# Fitting an antibody Fv to a cupin surface

The binder, an antibody Fv, covers a patch of strands and loops on its target, a cupin. This surface mixes acidic side chains with histidines, leucines, a tyrosine and glycines that leave the backbone accessible.

Target sequence: MILSFAQMEETPMPQFKGGEKTTFAKMYTDAHNRIMRSRLEPGASIGLHTHEGNSEAVYILSGTGKALYDGGEERLQPGDCHYCPEGHSHSIVNDGTEDLVFFAVVPQHN

Starting binder: VH: QVQLVQSGAEVKKPGASVKVSCKASGYKFRFFLIHWVRQAPGQGLEWMGYIGPADGVTKYNEKFRGKATMTSDTSASTAYMELSSLRSDDTAVYYCARRLPGSSYLGYWGQGTTVTVSS VL: DIVMTQSPSTLSASVGDRVTITCKASQDISTYLAWYQQKPGKAPKLLISDATKLQSGVPSRFSGSGSGTEFTLTISSLQPDDFATYFCQQSKRSPRTFGQGTKLEIK

Co-folded model of the target and the binder:
């Protein structure tokens, strides 16, 4: 099965998870996974939130930003994979001047 | 220094409820889940669940679903666990705990709150 | 739920002895296992994470081994401070579950 993100429409999600400005996402969801190509406009963020019964891997495709995790900040650049395990909280922030573009998967845990 | 300070011992009658508090200090409260663990007298440890203070998301061990209600007050850096419809077999020490940074294991523990249910 | 079974339930030993406590999981938990020490009236103390990783401030006489379904905690030379109850705990699957405990007593 091929997911063609180039052929998907973006869904705007303003103040996603209580963050700032808008997250734009192209996503596929089934019973086991949410698979996404997303972008944060400059100054946008995904608010601090908890992964319960799932986890998240976020691979940075372009732009820069930071993850808020374990009470601190972790810089994000292309080629980085930020991992939020089940039972952990995190936030993704675009503090740069270009779009922060990333691939993400949220697998469900049984 | 991370600290979890729990409310004092409680003595309750069957059918009552109790609310245990866990006040956190020495870290950013919103960033770490608060777990609850019980220990009946002379028994082992049982994981009850957790709450995420950032968004109020909870996970319960199914054994305690409907018995325990976990909440938090981020402005007070305090987590709460309420036990309802108390029975004598709810007599136990109840701990709050937090994971270590960069780990999934519980490294910071409150001192425990003894709840005694007797008629 | 993953059942964690410890043996023995009670262990009598003398200062200086080498002691071994075992923990068996009902399913494969890889290395997602912790060991805790608990003294009467106190909260549990994390000794070992990820089956083998000794926590900061824990004496080097403590060690852990195993993966999959069988795990051991070893104290190479027992000290008076080591008389306590020891619990294993798996973190592979929810709910997290503890072993029933091993009480280590002075002989």
């Amino acid at each position: 099965m091929i997911l063609s993100f180039a052929q998907m429409e973006e869904t705007p999600m303003p103040q996603f998870k209580g963050g700032e400005k808008t997250t734009f996402a192209k996503m596929y969801t089934d019973a086991h996974n949410r698979i996404m190509r997303s972008r944060l406009e400059p100054g946008a963020s995904i608010g601090l939130h908890t992964h319960e019964g799932n986890s998240e891997a976020v691979y940075i495709l372009s732009g820069t930003g930071k993850a808020l995790y374990d009470g601190g900040e972790e810089r994000l650049q292309p080629g980085d994979c930020h991992y939020c395990p089940e039972g952990h909280s995190h936030s993704i922030v675009n503090d740069g001047t270009e779009d922060l573009v990333f691939f993400a998967v949220v697998p469900q845990h049984n | 220094q991370v600290q979890l300070v729990q409310s004092g011992a409680e003595v309750k009658k069957p059918g009552a409820s109790v609310k245990v508090s866990c006040k956190a200090s020495g870290y950013k409260f919103r960033f770490f889940l608060i777990h609850w663990v019980r220990q009946a007298p002379g028994q082992g440890l049982e994981w009850m669940g957790y709450i995420g203070p950032a968004d109020g998301v909870t996970k319960y061990n199914e054994k305690f679903r409907g018995k325990a209600t976990m909440t938090s007050d981020t402005s007070a850096s305090t987590a709460y666990m309420e036990l309802s419809s108390l029975r004598s077999d709810d007599t136990a020490v109840y701990y709050c705990a937090r994971r270590l940074p960069g780990s999934s294991y519980l490294g910071y523990w409150g001192q425990g709150t003894t709840v005694t249910v007797s008629s | 739920d993953i059942v964690m079974t410890q043996s023995p339930s009670t262990l009598s030993a003398s200062v200086g002895d080498r002691v071994t406590i075992t923990c068996k999981a009902s399913q494969d938990i890889s290395t997602y296992l912790a060991w805790y020490q608990q003294k009467p009236g106190k909260a549990p103390k994390l000794l070992i994470s990820d089956a083998t990783k000794l926590q900061s401030g824990v004496p080097s006489r403590f060690s852990g081994s195993g993966s999959g379904t069988e795990f051991t905690l070893t104290i190479s030379s027992l000290q008076p401070d080591d008389f306590a109850t020891y619990f294993c705990q798996q973190s592979k699957r929810s709910p997290r579950t503890f072993g029933q405990g091993t009480k280590l007593e002075i002989k």

All structures here, and all verdicts on whether binding rises, falls or holds, are computed rather than measured. Binder residues are marked heavy or light and numbered sequentially along each chain. Each candidate is made from the parent sequence, the best design up to that point.

## Candidate 1: heavy R30K and light S94Y

Following heavy R30K and light S94Y, how does the binder compare with the starting sequence?

Prediction: It binds better. In CDR-H1, heavy R30 rests against target L48, whereas lysine only grazes target L48 and S89. In CDR-L3, light S94 has no lasting contact, but tyrosine reaches target E86, while heavy Y50 loses its hydrogen bond to that glutamate. The new aromatic contact may explain the gain, though neither substitution is tested alone. Both enter the parent sequence.

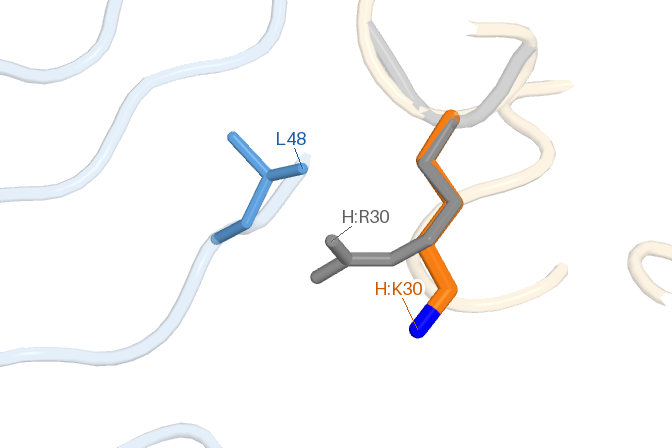
Heavy R30K near target L48, with the old side chain in gray, the new one in orange and the target in blue. Dashes in these pictures mark polar contacts in a single prediction; some don't hold up in repeat predictions, and the text doesn't count them.

## Candidate 2: heavy Y50F and R99A

If we swap in heavy Y50F and R99A, does the binder hold onto the target any differently?

Prediction: Yes, it holds far less well. Phenylalanine at heavy 50 keeps tyrosine's contacts with target E52 and G87. Alanine at heavy 99, in CDR-H3, gives up arginine's salt bridge to target D70 and its hydrogen bond and packing with target H88. That loss seems the likelier cause, but the pair cannot settle it. Neither substitution is kept.

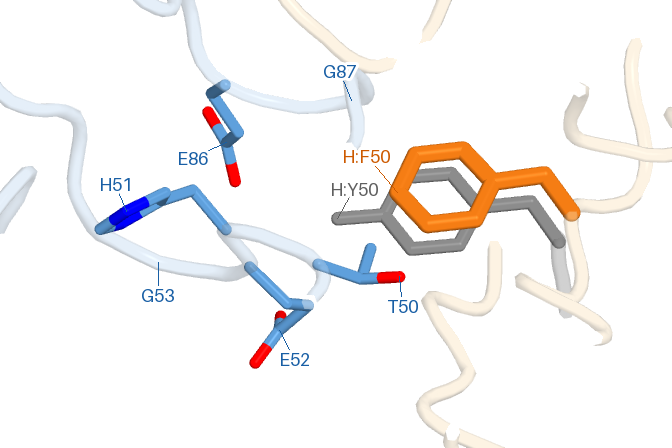
Heavy Y50F with target T50, E52, E86 and G87.

## Candidate 3: heavy G52A

With heavy G52A, does the binder become less sticky toward the target?

Prediction: Yes, much less sticky. This CDR-H2 glycine just brushes target T50, and the alanine variant cannot be placed reliably. Glycine may allow a loop shape or close approach that a methyl group disturbs, although the contacts do not show this. Glycine stays.

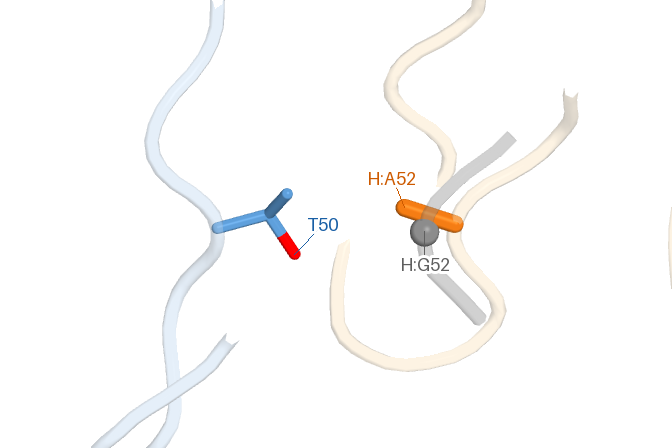
Heavy G52A beside target T50.

## Candidate 4: heavy F31N

Would heavy F31N hurt the binder's grip on the target?

Prediction: Yes, it would weaken binding greatly. Heavy F31, in CDR-H1, lies across target L48, L68, Y69, D70 and G71. With asparagine, no dependable bound arrangement emerges. A small polar amide probably cannot replace a ring covering both leucines and the neighboring loop. The parent sequence stands.

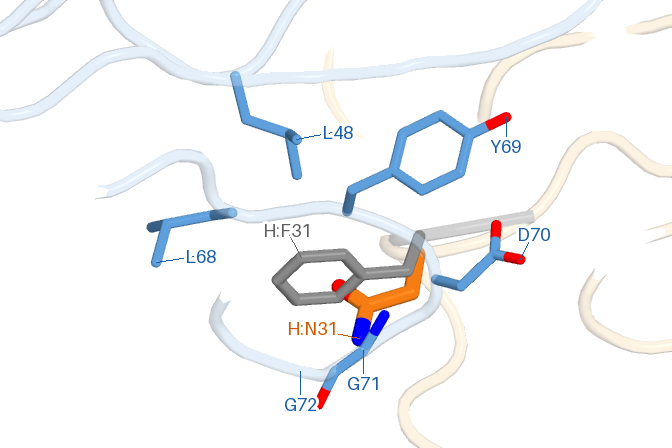
Heavy F31N, overlaid on the parent's pose, with target L48 and L68 through G72.

## Candidate 5: heavy G102Y

Following heavy G102Y, how does binding compare with that of the parent sequence?

Prediction: It is stronger. In CDR-H3, heavy G102 makes a backbone hydrogen bond to target D70. Tyrosine preserves that bond and also settles against target Y69, so the gain plausibly comes from adding aromatic packing to an intact polar contact. Heavy G102Y joins the parent sequence.

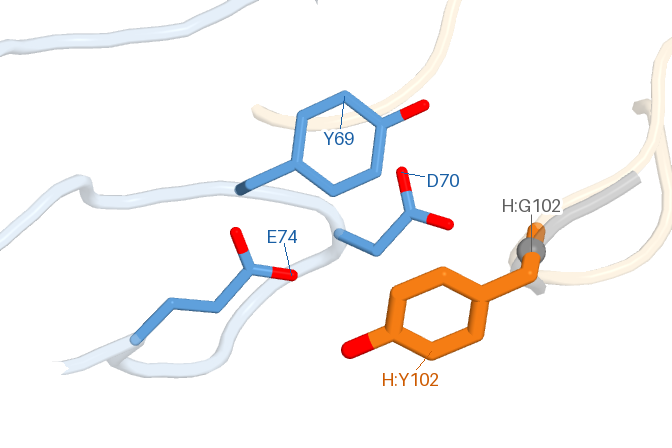
Heavy G102Y with target Y69, D70 and E74.

## Candidate 6: heavy L33N

If we swap in heavy L33N, does the binder's hold change?

Prediction: Yes, it loses much of its hold. Heavy L33, in CDR-H1, nestles against target T50, G87 and H88. Asparagine maintains no contact, and the binder shifts on the target. Leucine's nonpolar bulk appears to help seat the Fv, and it is retained.

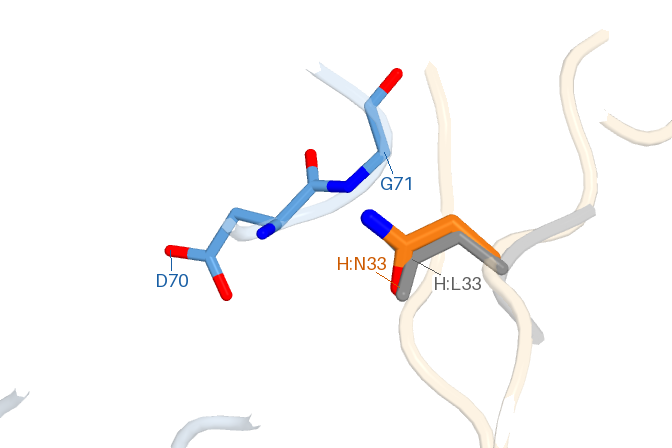
Heavy L33N near target D70 and G71, with the parent overlaid on the new pose.

## Candidate 7: light R93K

With light R93K, does the binder become less sticky?

Prediction: No, about equally sticky. Arginine and lysine at this CDR-L3 position both merely skim target N110. Exchanging positive side chains at so marginal a contact probably changes little. The substitution is not adopted.

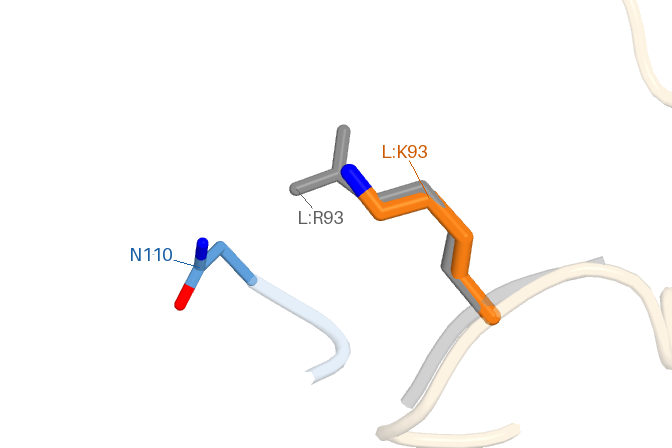
Light R93K beside target N110.

## Candidate 8: heavy F31K

Would heavy F31K hurt the binder's grip?

Prediction: Yes, severely. The ring spanning target L48 and L68 through G71 is gone, and the variant has no trustworthy placement. Although target D70 is nearby, a flexible, positive side chain seems a poor substitute for a broad nonpolar face. Phenylalanine stays.

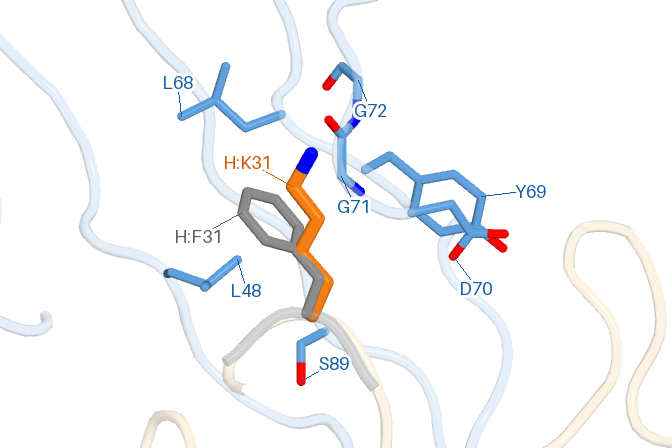
Heavy F31K, overlaid on the parent's pose, with target L48, L68 through G72 and S89.

## Candidate 9: light T52S and R93K

Following light T52S and R93K, how does the binder compare with the parent sequence?

Prediction: It binds comparably. Neither threonine nor serine at light 52, in CDR-L2, engages the target consistently. At light 93, arginine's faint contact with target N110 fades with lysine. Both positions appear peripheral, and neither substitution is carried forward.

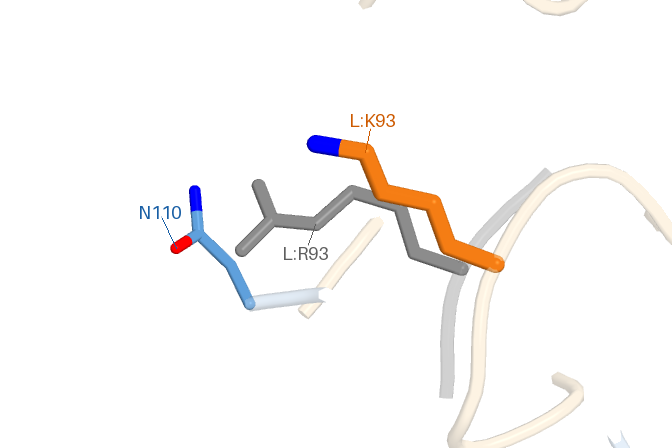
Light R93K with target N110.

## Candidate 10: heavy K30M

If we swap in heavy K30M, does the binder hold on any differently?

Prediction: Not really; it holds much as before. Lysine grazes target L48 and S89, while methionine sits against target L48. A nonpolar chain suits leucine, but this contact brings no evident benefit. The parent sequence keeps lysine.

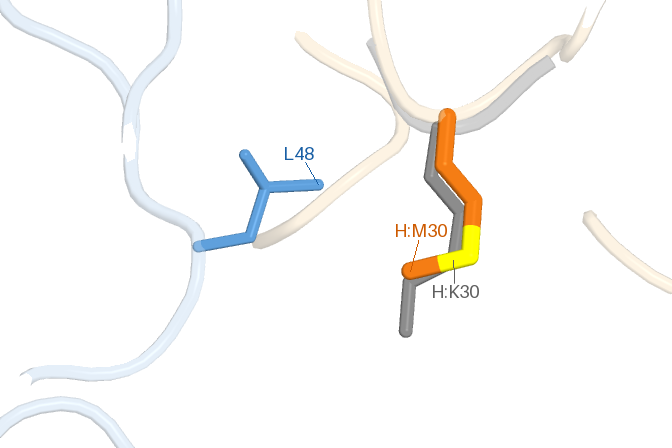
Heavy K30M beside target L48.

## Candidate 11: heavy S104D and light K92Y

With heavy S104D and light K92Y, is the binder any less sticky?

Prediction: No, it is about as sticky. In CDR-H3, aspartate turns serine's glancing contact with target H88 into a hydrogen bond. Light 92, in CDR-L3, has no persistent contact as either lysine or tyrosine. The cost of stripping water from aspartate might offset the new bond, but the contacts leave this open. Neither substitution is kept.

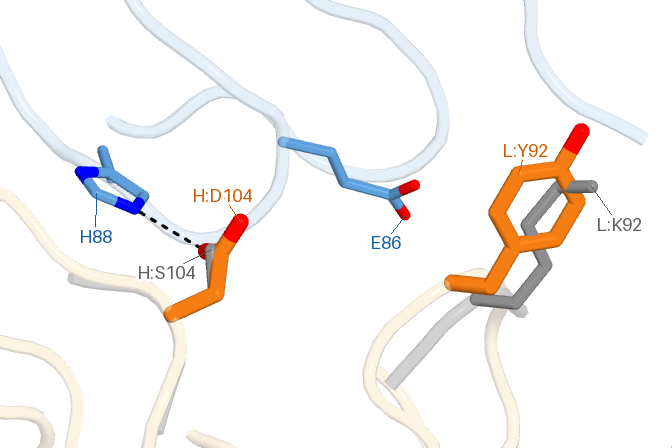
Heavy S104D and light K92Y with target E86 and H88.

## Candidate 12: heavy R99S

Would heavy R99S loosen the binder's grip?

Prediction: Yes, by a wide margin. Arginine pairs with target D70 while hydrogen bonding to and leaning on target H88. The serine variant yields no convincing complex. Together with candidate 2, this suggests that the site needs arginine's reach and positive charge. Arginine remains.

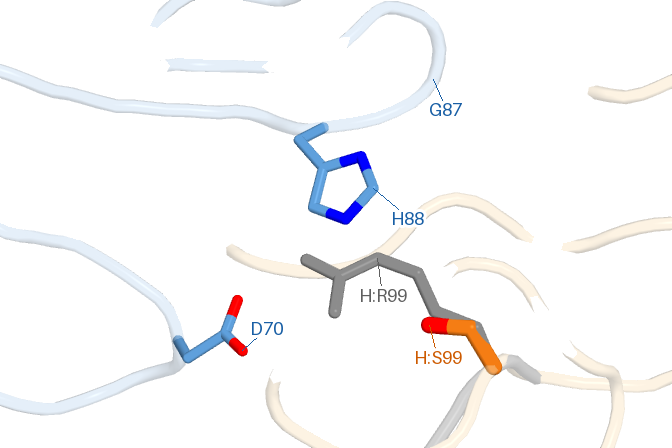
Heavy R99S, overlaid on the parent's pose, with target D70, G87 and H88.

## Candidate 13: heavy K59Y

Following heavy K59Y, how does the binder compare with the parent sequence?

Prediction: It binds far worse. In the parent, this CDR-H2 lysine lies along target E52 and forms salt bridges with target E52 and E86. The variant's position on the target is uncertain, but losing a positive charge beside these glutamates is a likely cause. Lysine is retained.

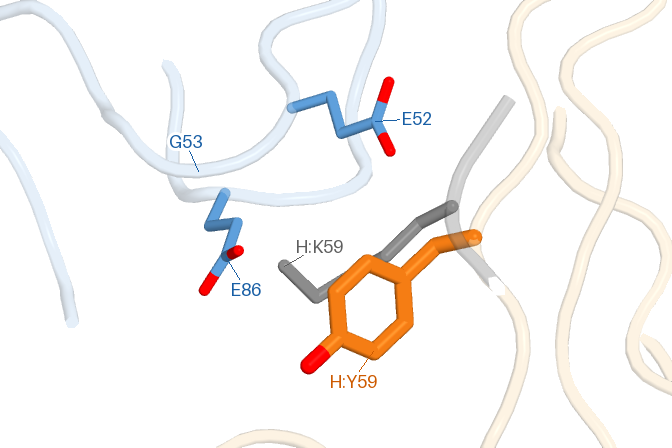
Heavy K59Y with target E52, G53 and E86.

## Candidate 14: heavy F31T

If we swap in heavy F31T, does the binder hold the target differently?

Prediction: Yes, its hold is far weaker. No reliable binding geometry is found. Short, branched threonine presumably cannot stretch from target L48 to target L68 through G71 as phenylalanine does. The parent sequence is unchanged.

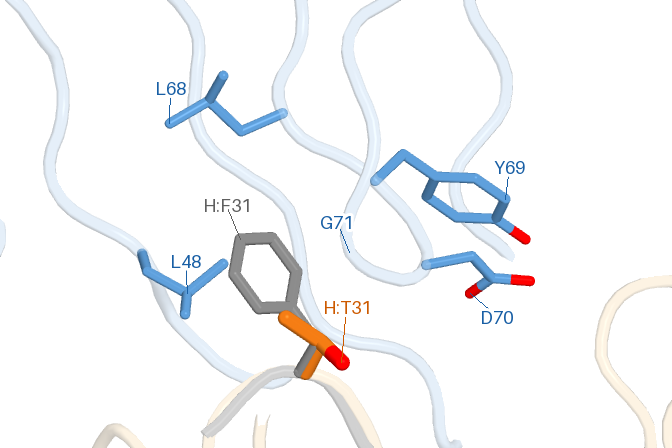
Heavy F31T, overlaid on the parent's pose, with target L48 and L68 through G71.

## Candidate 15: heavy G52A and light S91V

With heavy G52A and light S91V, does the binder lose stickiness?

Prediction: Yes, a great deal. In the parent, heavy G52 brushes target T50, and light S91, in CDR-L3, makes no sustained contact. The modelled variant is too uncertain to reveal new contacts. Heavy G52A alone is similarly costly, so valine offers no apparent rescue. Both are set aside.

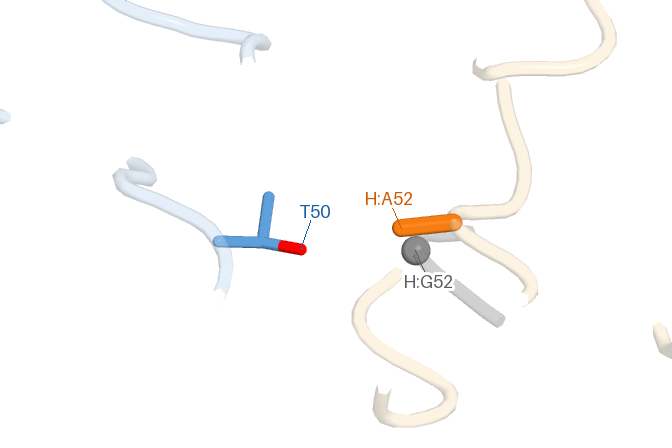
Heavy G52A near target T50.

## Candidate 16: heavy F31Y and A54W

Would heavy F31Y with A54W hurt the binder's grip?

Prediction: Yes, it would weaken binding sharply. Heavy F31 and heavy A54, in CDR-H2, both meet target L48, and enlarging them leaves no credible placement. Tryptophan may crowd that leucine, or tyrosine's hydroxyl may fit poorly; their effects cannot be separated here. Neither is kept.

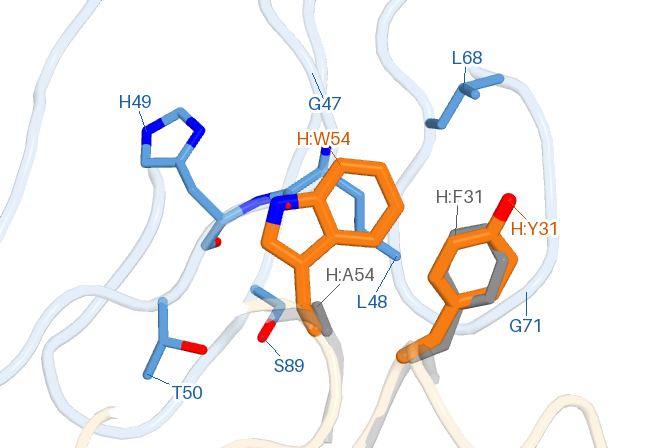
Heavy F31Y and A54W, overlaid on the parent's pose, with target G47 through T50, L68, G71 and S89.

## Candidate 17: heavy L33N and G52A

Following heavy L33N and G52A, how does the binder compare with the parent sequence?

Prediction: It binds worse. Asparagine trades leucine's packing against target T50, G87 and H88 for a hydrogen bond to the backbone of target G87. Alanine presses on target T50, which glycine only brushes, and heavy Y50 loses contact with target E52. The drop is milder than for either substitution alone, perhaps because the new contacts partly compensate. The parent sequence stands.

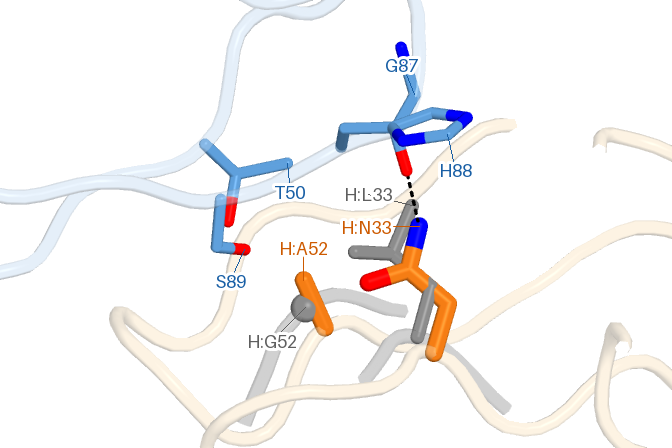
Heavy L33N and G52A with target T50, G87, H88 and S89.

## The resulting design

The best design is candidate 5, carrying heavy R30K, heavy G102Y and light S94Y. It is predicted to bind far better than the start, with moderate confidence in the modelled interface.

Final binder: VH: QVQLVQSGAEVKKPGASVKVSCKASGYKFKFFLIHWVRQAPGQGLEWMGYIGPADGVTKYNEKFRGKATMTSDTSASTAYMELSSLRSDDTAVYYCARRLPYSSYLGYWGQGTTVTVSS VL: DIVMTQSPSTLSASVGDRVTITCKASQDISTYLAWYQQKPGKAPKLLISDATKLQSGVPSRFSGSGSGTEFTLTISSLQPDDFATYFCQQSKRYPRTFGQGTKLEIK

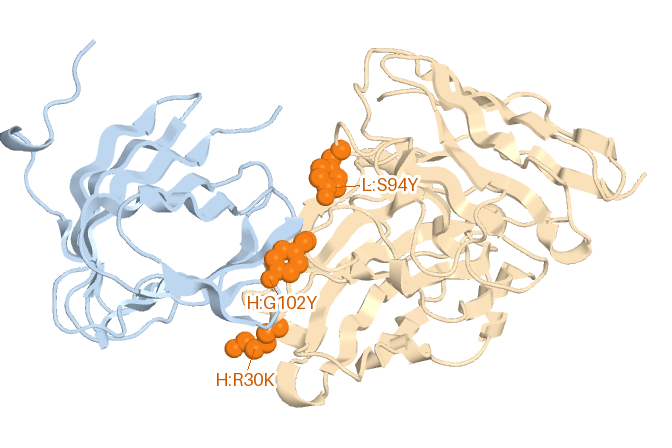
The whole final complex, with the target in pale blue, the binder in pale orange and side chains that differ from the start as orange spheres.

## What this target wants from a binder

The predictions favor an interface carried mainly by the heavy chain. Its nonpolar anchors are phenylalanine at heavy 31, over target L48 and L68 through G71, and leucine at heavy 33, against target T50, G87 and H88. Long, positive side chains meet the acids: arginine at heavy 99 for target D70, and lysine at heavy 59 for target E52 and E86.

Around these anchors, the predictions favor tyrosine at heavy 102, against target Y69. Tyrosine at light 94 may also help, though its evidence is shared with heavy R30K. Heavy 30 and light 93 tolerate the alternatives tried.

To preserve predicted binding, avoid polar replacements for the nonpolar anchors, removal of the salt-bridging charges, alanine in place of heavy G52, and enlarging heavy 31 and 54 together.